# Fitting a minibinder to a bacterial N-acetyltransferase domain

The target is a bacterial N-acetyltransferase domain-containing protein, and the sequence here may represent just one domain. The binding site spans strands, loops and part of a helix, mixing leucines and prolines with charged side chains.

Target sequence: MESLLTDRLLLLPLTLRDAQQIQQKFPIWDVVKYLDASAVPWPYPAEGGLTFVRDIALPKMQCGSGFFWSIRPKVAPDTLIGVINLVCDTEDHRGFWLSPEWQGQGLISEASTAVTHFWFTQLNRPYLRVTKAAPNQASAAISRKNGMRLVGREERDYVGGHFPTEIWEIRREEWLKNNR

The starting binder, 66 residues long: EFSEKFLESMKALVKAYKKNGSIDEEDEQYVKAFYMLYLEAKGEPAPSLSIKSIADFLAKNAFGID

The predicted pose of the binder on its target:
């Protein structure tokens, strides 16, 4: 699994050494409130970062069913500011979080574009499907910028509550036409 | 550009590789990432090389180590 570079970011495959920074930075209400409650225990366990990397991320990367990157500024590559992932074995294919102090600068959109390109050009997947809590306006903006279409609605449990959920999709041919 | 802490860490890893002939696979990932960032900052392509070739390149060109 390879590192990815963007204009401002280094996306580095997750390792056990990242568990400490994840433990320190991820369990923030504004980061987790719109994440799937079945995937994120709350209150966050004392070893939640380690459990995530060791028991979820690394096994999926080893078998090729998931790809997990730490998000790092190029100017401070030893600082983890978030995680972005692709998973092939569900119908919710791309997930991410970013530390609050790094939000609002287009960084997650930049990271999302890089991993979505990987999804369609290296993994050759036929479509990308994501789910988003309806109150999460920032996440919906990323989906629109990626050219995704709203294809469904359902109800889901998030860390922050029960929310209407939007299902967004883009097909490989649509991505390649719009993102040469 | 890069923090002093990060540069010292990368220098230490390159020195360890040249001395011992190997470093941990996770440390190799950091050295390879630094190689990519170093060449990008110079506006140069980063060809795919062995970890040995990368360490030799960084020792000479980034850190001034024989």
């Amino acid at each position: 699994m390879e590192s990815l570079l963007t204009d401002r970011l280094l996306l580095l495959p997750l390792t056990l050494r990242d568990a400490q920074q994840i433990q320190q930075k991820f369990p923030i209400w504004d980061v987790v409130k719109y994440l799937d409650a079945s995937a994120v225990p709350w209150p966050y366990p004392a070893e939640g970062g380690l459990t995530f990397v060791r028991d979820i991320a690394l096994p999926k990367m080893q078998c090729g069913s998931g790809f997990f990157w730490s998000i790092r500024p190029k100017v401070a590559p030893d600082t983890l500011i978030g995680v972005i992932n692709l998973v092939c074995d569900t119908e919710d294919h791309r997930g991410f979080w970013l530390s609050p102090e790094w939000q609002g600068q287009g960084l997650i959109s930049e990271a999302s574009t890089a991993v979505t390109h990987f999804w369609f050009t290296q993994l050759n997947r036929p479509y990308l499907r994501v789910t988003k809590a309806a109150p999460n306006q920032a996440s919906a903006a990323i989906s629109r910028k990626n050219g995704m279409r709203l294809v469904g609605r359902e109800e889901r449990d998030y860390v922050g509550g029960h929310f209407p959920t939007e299902i967004w999709e883009i097909r490989r041919e649509e991505w390649l036409k719009n993102n040469r | 550009e890069f923090s002093e802490k990060f540069l010292e860490s990368m220098k230490a890893l390159v020195k360890a590789y040249k001395k011992n002939g190997s470093i941990d696979e996770e440390d190799e990932q950091y050295v390879k990432a630094f190689y990519m960032l170093y060449l990008e900052a110079k506006g140069e392509p980063a060809p795919s090389l062995s970890i040995k070739s990368i360490a030799d390149f960084l020792a000479k060109n980034a850190f001034g180590i024989d």

The binder's second helix supplies most of the contacts, reaching from target Arg17 across Leu12 and Leu10 to Lys74. Its first helix meets the target loop carrying Pro77 and Asp78. All structures and binding effects here are computed, not measured. Each mutant is compared with the working design, the best sequence up to that point.

## 1. Glutamine in place of Tyr30

Q: Is the binder a weaker or stronger partner with glutamine in place of Tyr30?

A: Weaker, the prediction says. Tyr30, on the second helix, rests against target Leu12 and hydrogen-bonds to Arg72. The mutant cannot be placed reliably, so the explanation is an inference: a slim, polar side chain probably cannot replace the ring's packing.

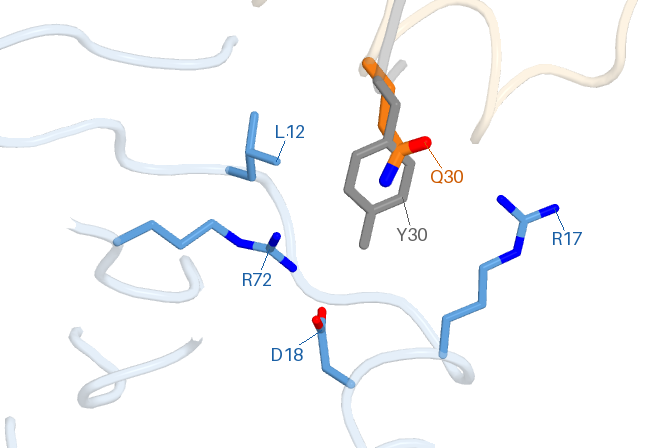
Glutamine in place of Tyr30, with the old side chain gray, the new one orange, and target Leu12, Arg17, Asp18 and Arg72 blue. Each close-up shows one of several predicted models, with close polar atoms joined by dashes; the text follows the consensus of the predictions, so the two can differ.

## 2. Phenylalanine in place of Gln29

Q: How does phenylalanine in place of Gln29 alter recognition of the target?

A: Predicted recognition is about the same. Gln29, on the second helix, touches target Leu12 and Pro13 and hydrogen-bonds to the latter's backbone. Phenylalanine instead lies against Pro13 and Thr15, while binder Glu26 gains a hydrogen bond to the backbone of target Leu16. Gains and losses may cancel, and the mutation is not kept.

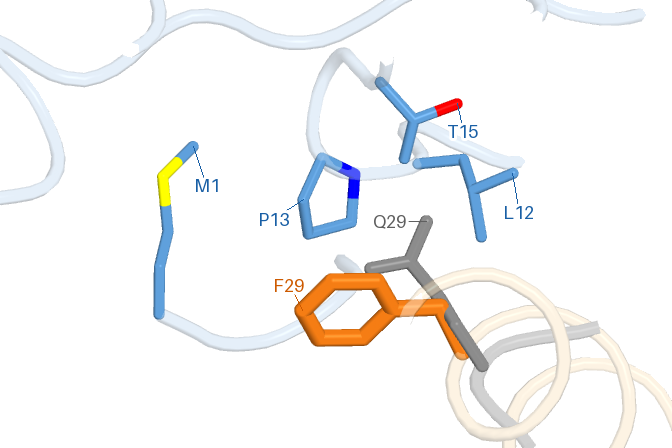
Phenylalanine in place of Gln29, beside target Leu12, Pro13 and Thr15.

## 3. Glutamine in place of Asp24

Q: What is the predicted binding consequence of glutamine in place of Asp24?

A: Negligible. This loop position loses its salt bridge to target Arg17, while binder Glu26 gains a hydrogen bond to target Thr15. The binder's Glu26 and Asp27 also pair with that arginine, which may cushion the loss. Asp24 stays.

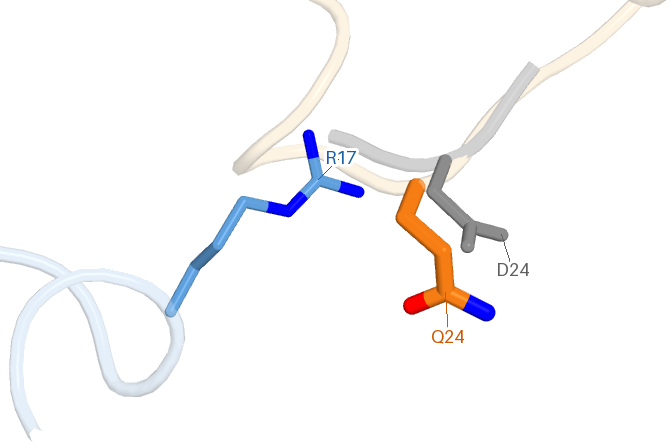
Glutamine in place of Asp24, with target Arg17.

## 4. Aspartate in place of Phe6

Q: Does aspartate in place of Phe6 make a weaker or stronger partner?

A: Far weaker, by prediction. Phe6 reaches from the first helix to target Pro77 and Asp78. No dependable bound structure emerges for the mutant, but aspartate plausibly removes cover from the proline and brings like charges together.

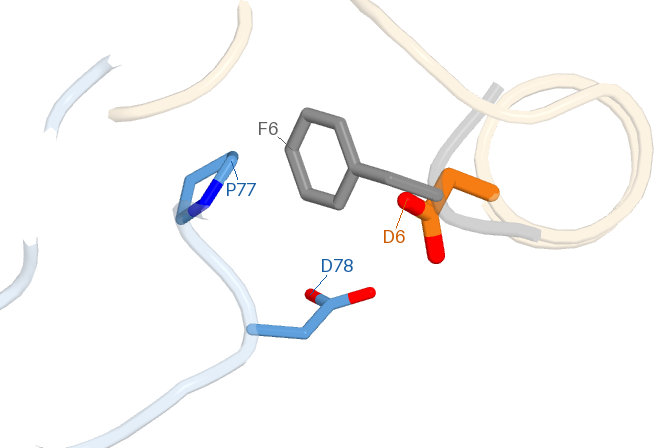
Aspartate in place of Phe6, with target Pro77 and Asp78.

## 5. Methionine in place of Gln29

Q: What does methionine in place of Gln29 do to recognition?

A: Computed recognition improves greatly. Methionine gives up the backbone hydrogen bond to target Pro13, but still lies against Leu12 and Pro13 and adds Thr15. Binder Glu26 also gains a hydrogen bond to that threonine, and binder Tyr30 now touches target Arg17. A flexible, nonpolar chain seems to fit this patch better than a polar amide or a rigid ring. Met29 enters the working design.

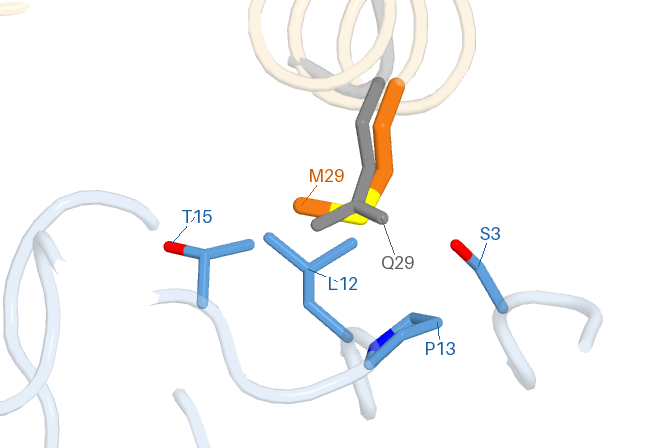
Methionine in place of Gln29, beside target Leu12, Pro13 and Thr15.

## 6. Phenylalanine in place of Tyr30

Q: What effect on binding is expected from phenylalanine in place of Tyr30?

A: Essentially none. In the working design, tyrosine contacts target Leu12 and Arg17, whereas phenylalanine contacts Leu12 and Arg72. The hydroxyl appears dispensable as long as the ring remains. Tyr30 is retained.

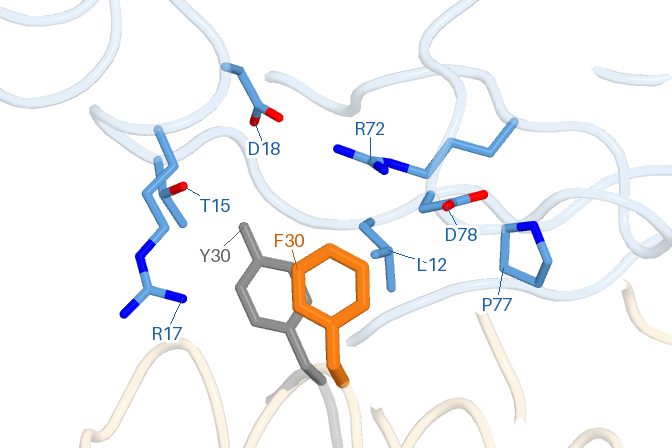
Phenylalanine in place of Tyr30, with target residues including Leu12, Arg17 and Arg72.

## 7. Tryptophan in place of Ala33

Q: Is the binder weaker or stronger with tryptophan in place of Ala33?

A: Much weaker, according to the prediction. Ala33 sits midway along the second helix's binding face, its methyl group against target Leu10. The mutant has no trustworthy placement, perhaps because so large a ring keeps the helix from seating.

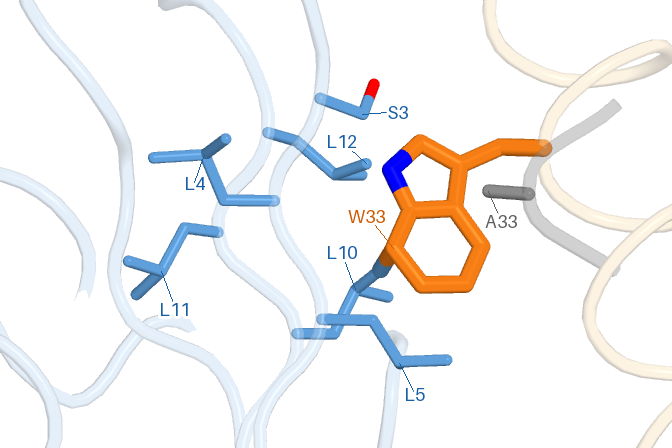
Tryptophan in place of Ala33, with target Leu5, Leu10 and Leu12.

## 8. Glutamine in place of Tyr30, alongside Met29

Q: With Met29 present, how does glutamine in place of Tyr30 alter recognition?

A: Modelled recognition worsens sharply. Tyrosine's contacts with target Leu12 and Arg17 vanish, and glutamine forms no lasting ones of its own. Binder Glu26 also loses its hydrogen bond to target Thr15. The neighbouring methionine apparently cannot make up for the missing ring.

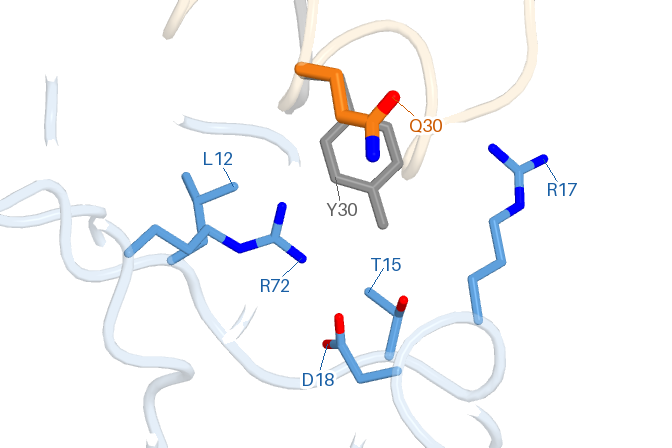
Glutamine in place of Tyr30, with target Leu12, Thr15, Arg17 and Arg72.

## 9. Tryptophan in place of Leu37

Q: Briefly, what is the binding consequence of tryptophan in place of Leu37?

A: A steep predicted decline. Leu37, on the second helix, nestles against target Lys74 and Pro77, but tryptophan keeps only the lysine. Binder Phe2 also picks up that lysine, and binder Tyr30 trades contact with target Arg17 for a hydrogen bond to Arg72. These shifts suggest that the extra bulk nudges the interface out of position.

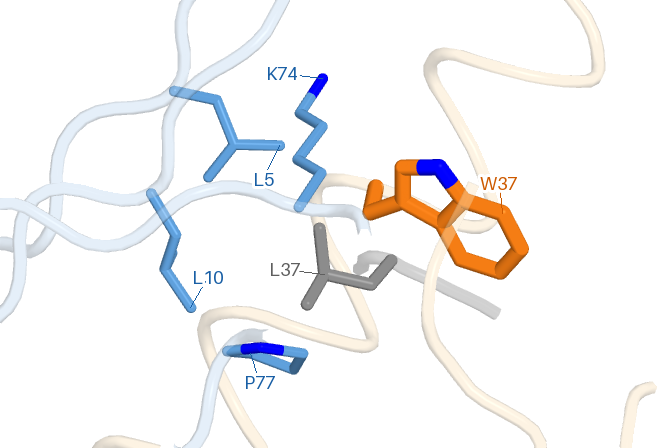
Tryptophan in place of Leu37, with target Leu5, Leu10, Lys74 and Pro77.

## 10. Leucine in place of Ala33

Q: Does leucine in place of Ala33 give a weaker or stronger partner?

A: A far weaker one is predicted. Alanine touches target Leu10, and another leucine would be a natural chemical match, yet the mutant's bound position is uncertain. Taken with the tryptophan result here, this suggests a shortage of room.

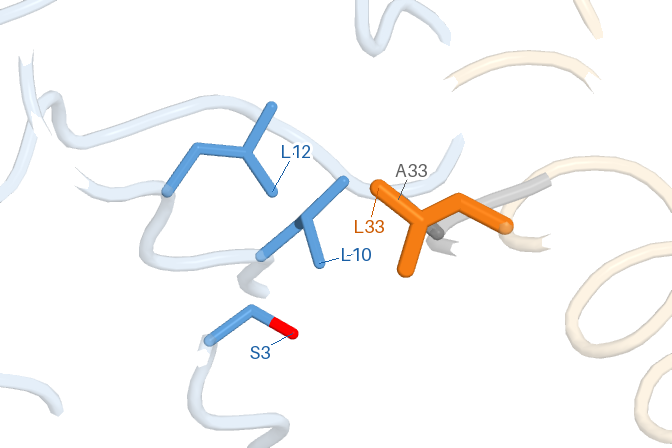
Leucine in place of Ala33, with target Ser3, Leu10 and Leu12.

## 11. Tryptophan in place of Glu26

Q: How does recognition respond to tryptophan in place of Glu26?

A: It is predicted to worsen. Glu26, early in the second helix, hydrogen-bonds to target Thr15 and forms a salt bridge with Arg17. Tryptophan touches both, plus Leu16, but makes neither polar interaction, and binder Tyr30 loses contact with the arginine. Added surface seems a poor substitute for matched charge and hydrogen bonding.

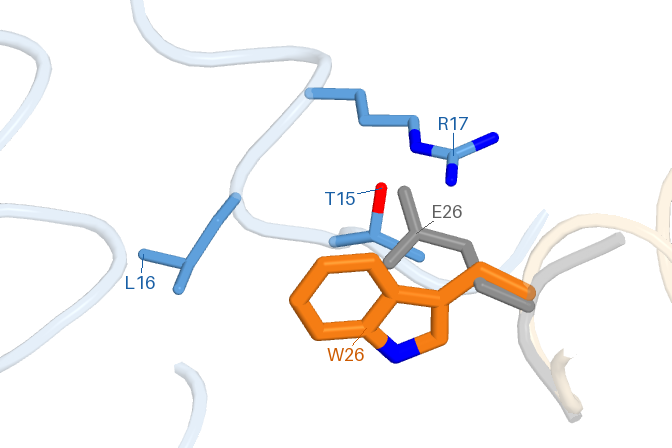
Tryptophan in place of Glu26, beside target Thr15, Leu16 and Arg17.

## 12. Lysine in place of Leu37

Q: In short, what does lysine in place of Leu37 mean for binding?

A: A large computed decline. Leucine lies against target Lys74 and Pro77, while the mutant yields no convincing complex. A likely cause is that lysine puts a positive charge beside the target's own and sacrifices compact, nonpolar packing.

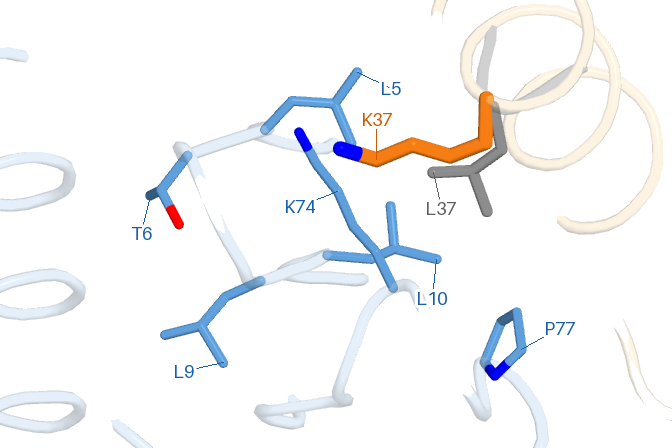
Lysine in place of Leu37, overlaid on the working design's pose, with target Leu5, Leu10, Lys74 and Pro77.

## 13. Asparagine in place of Phe6

Q: Is the binder a weaker or stronger partner with asparagine in place of Phe6?

A: Far weaker, the modelling suggests. Phenylalanine covers target Pro77, whereas asparagine touches and hydrogen-bonds to Asp78. Binder Asp24 also loses its salt bridge to target Arg17. Since neutral asparagine and charged aspartate both fare badly, losing the ring is probably the shared problem.

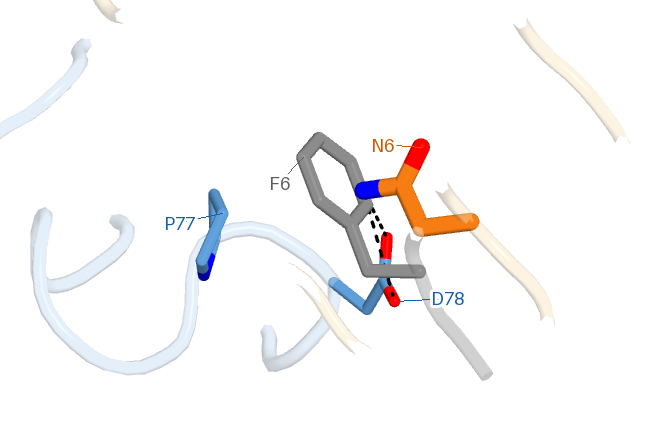
Asparagine in place of Phe6, with target Pro77 and Asp78.

## 14. Asparagine in place of Met29

Q: How does asparagine in place of Met29 change recognition?

A: Predicted recognition becomes much worse. Methionine spans target Leu12, Pro13 and Thr15, but asparagine only grazes Met1, Ser3, Leu12 and Pro13. Binder Glu26 loses its hydrogen bond to target Thr15 and its packing against Arg17, and binder Asp24 loses its salt bridge. A new hydrogen bond from binder Tyr30 to target Arg72 does not compensate. Asparagine seems too short and polar for this patch.

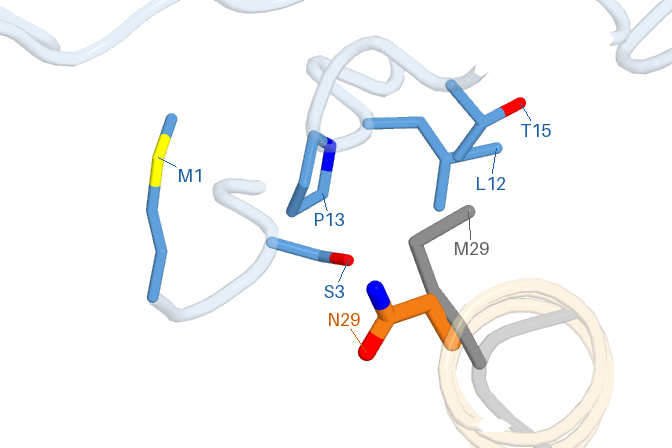
Asparagine in place of Met29, with target Met1, Ser3, Leu12, Pro13 and Thr15.

## 15. Aspartate in place of Glu40

Q: What is the predicted consequence of aspartate in place of Glu40?

A: Improvement. Late in the second helix, aspartate preserves glutamate's packing and salt bridge with target Lys74 and adds contact with Leu5. Binder Leu37 gains target Leu10, although binder Asp24 loses its bridge to target Arg17. The shorter acid may let this end of the helix settle closer. Asp40 joins Met29 in the working design.

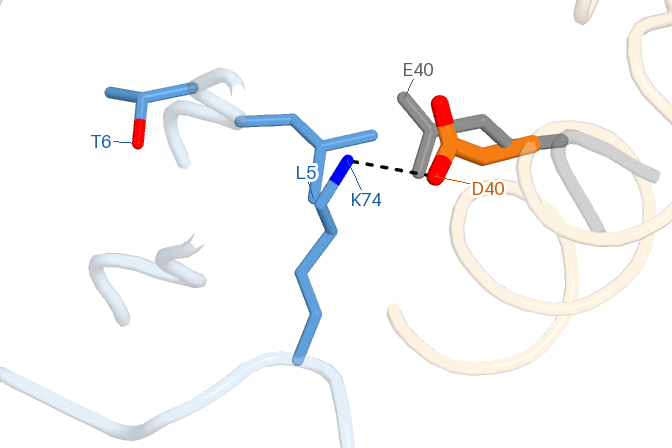
Aspartate in place of Glu40, beside target Leu5, Thr6 and Lys74.

## 16. Tryptophan in place of Tyr30

Q: Does tryptophan in place of Tyr30 make a weaker or stronger partner?

A: Stronger, by prediction. Here tyrosine touches target Leu12 and Arg17 and hydrogen-bonds to Thr15. Tryptophan keeps Leu12 and exchanges the others for Arg72 and Pro77, while binder Asp24 regains its salt bridge to target Arg17. The broader ring plausibly links the target's strands and loop better than either smaller aromatic. Trp30 is kept.

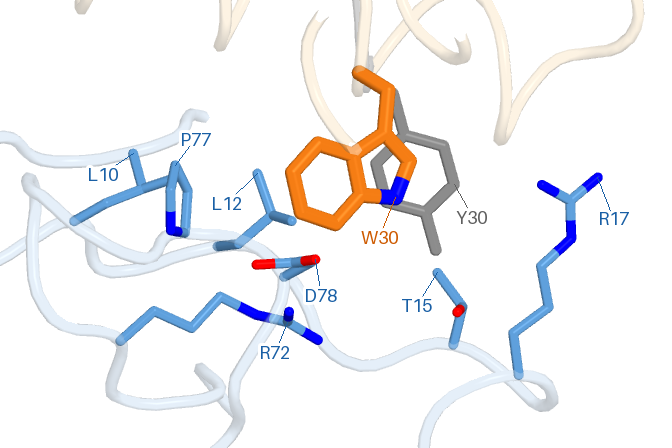
Tryptophan in place of Tyr30, with target residues including Leu12, Arg17, Arg72 and Pro77.

## What this target wants from a binder

The best design overall carries Met29, Trp30 and Asp40. It is predicted to bind far better than the start, and its interface is modelled with confidence.

Final sequence: EFSEKFLESMKALVKAYKKNGSIDEEDEMWVKAFYMLYLDAKGEPAPSLSIKSIADFLAKNAFGID

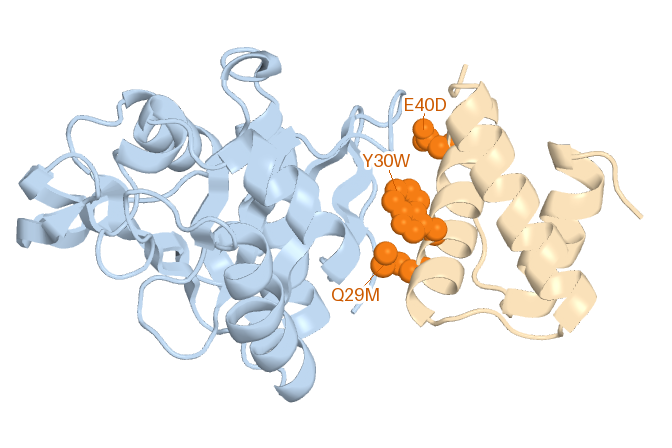
The final complex, with the target pale blue, the binder pale orange and side chains that differ from the start as orange spheres.

The predictions favor a nonpolar core with carefully sized side chains. Binder position 29 does best with flexible methionine across target Leu12, Pro13 and Thr15. Position 30 wants an aromatic ring, preferably tryptophan, against target Leu12, Arg72 and Pro77. Small Ala33 suits the close approach to target Leu10, medium-sized Leu37 fits among target Leu10, Lys74 and Pro77, and binder Phe6 covers that same proline.

Around this core, they favor acids facing the target's positive charges: binder Glu26 at target Arg17, and the short Asp40 at target Lys74. The salt bridge from binder Asp24 appears less important.

The changes to avoid, on these predictions, are polar side chains at binder positions 6 and 29, loss of the ring at 30, extra bulk at 33 or 37, a positive charge at 37, and a large aromatic in place of the acid at 26.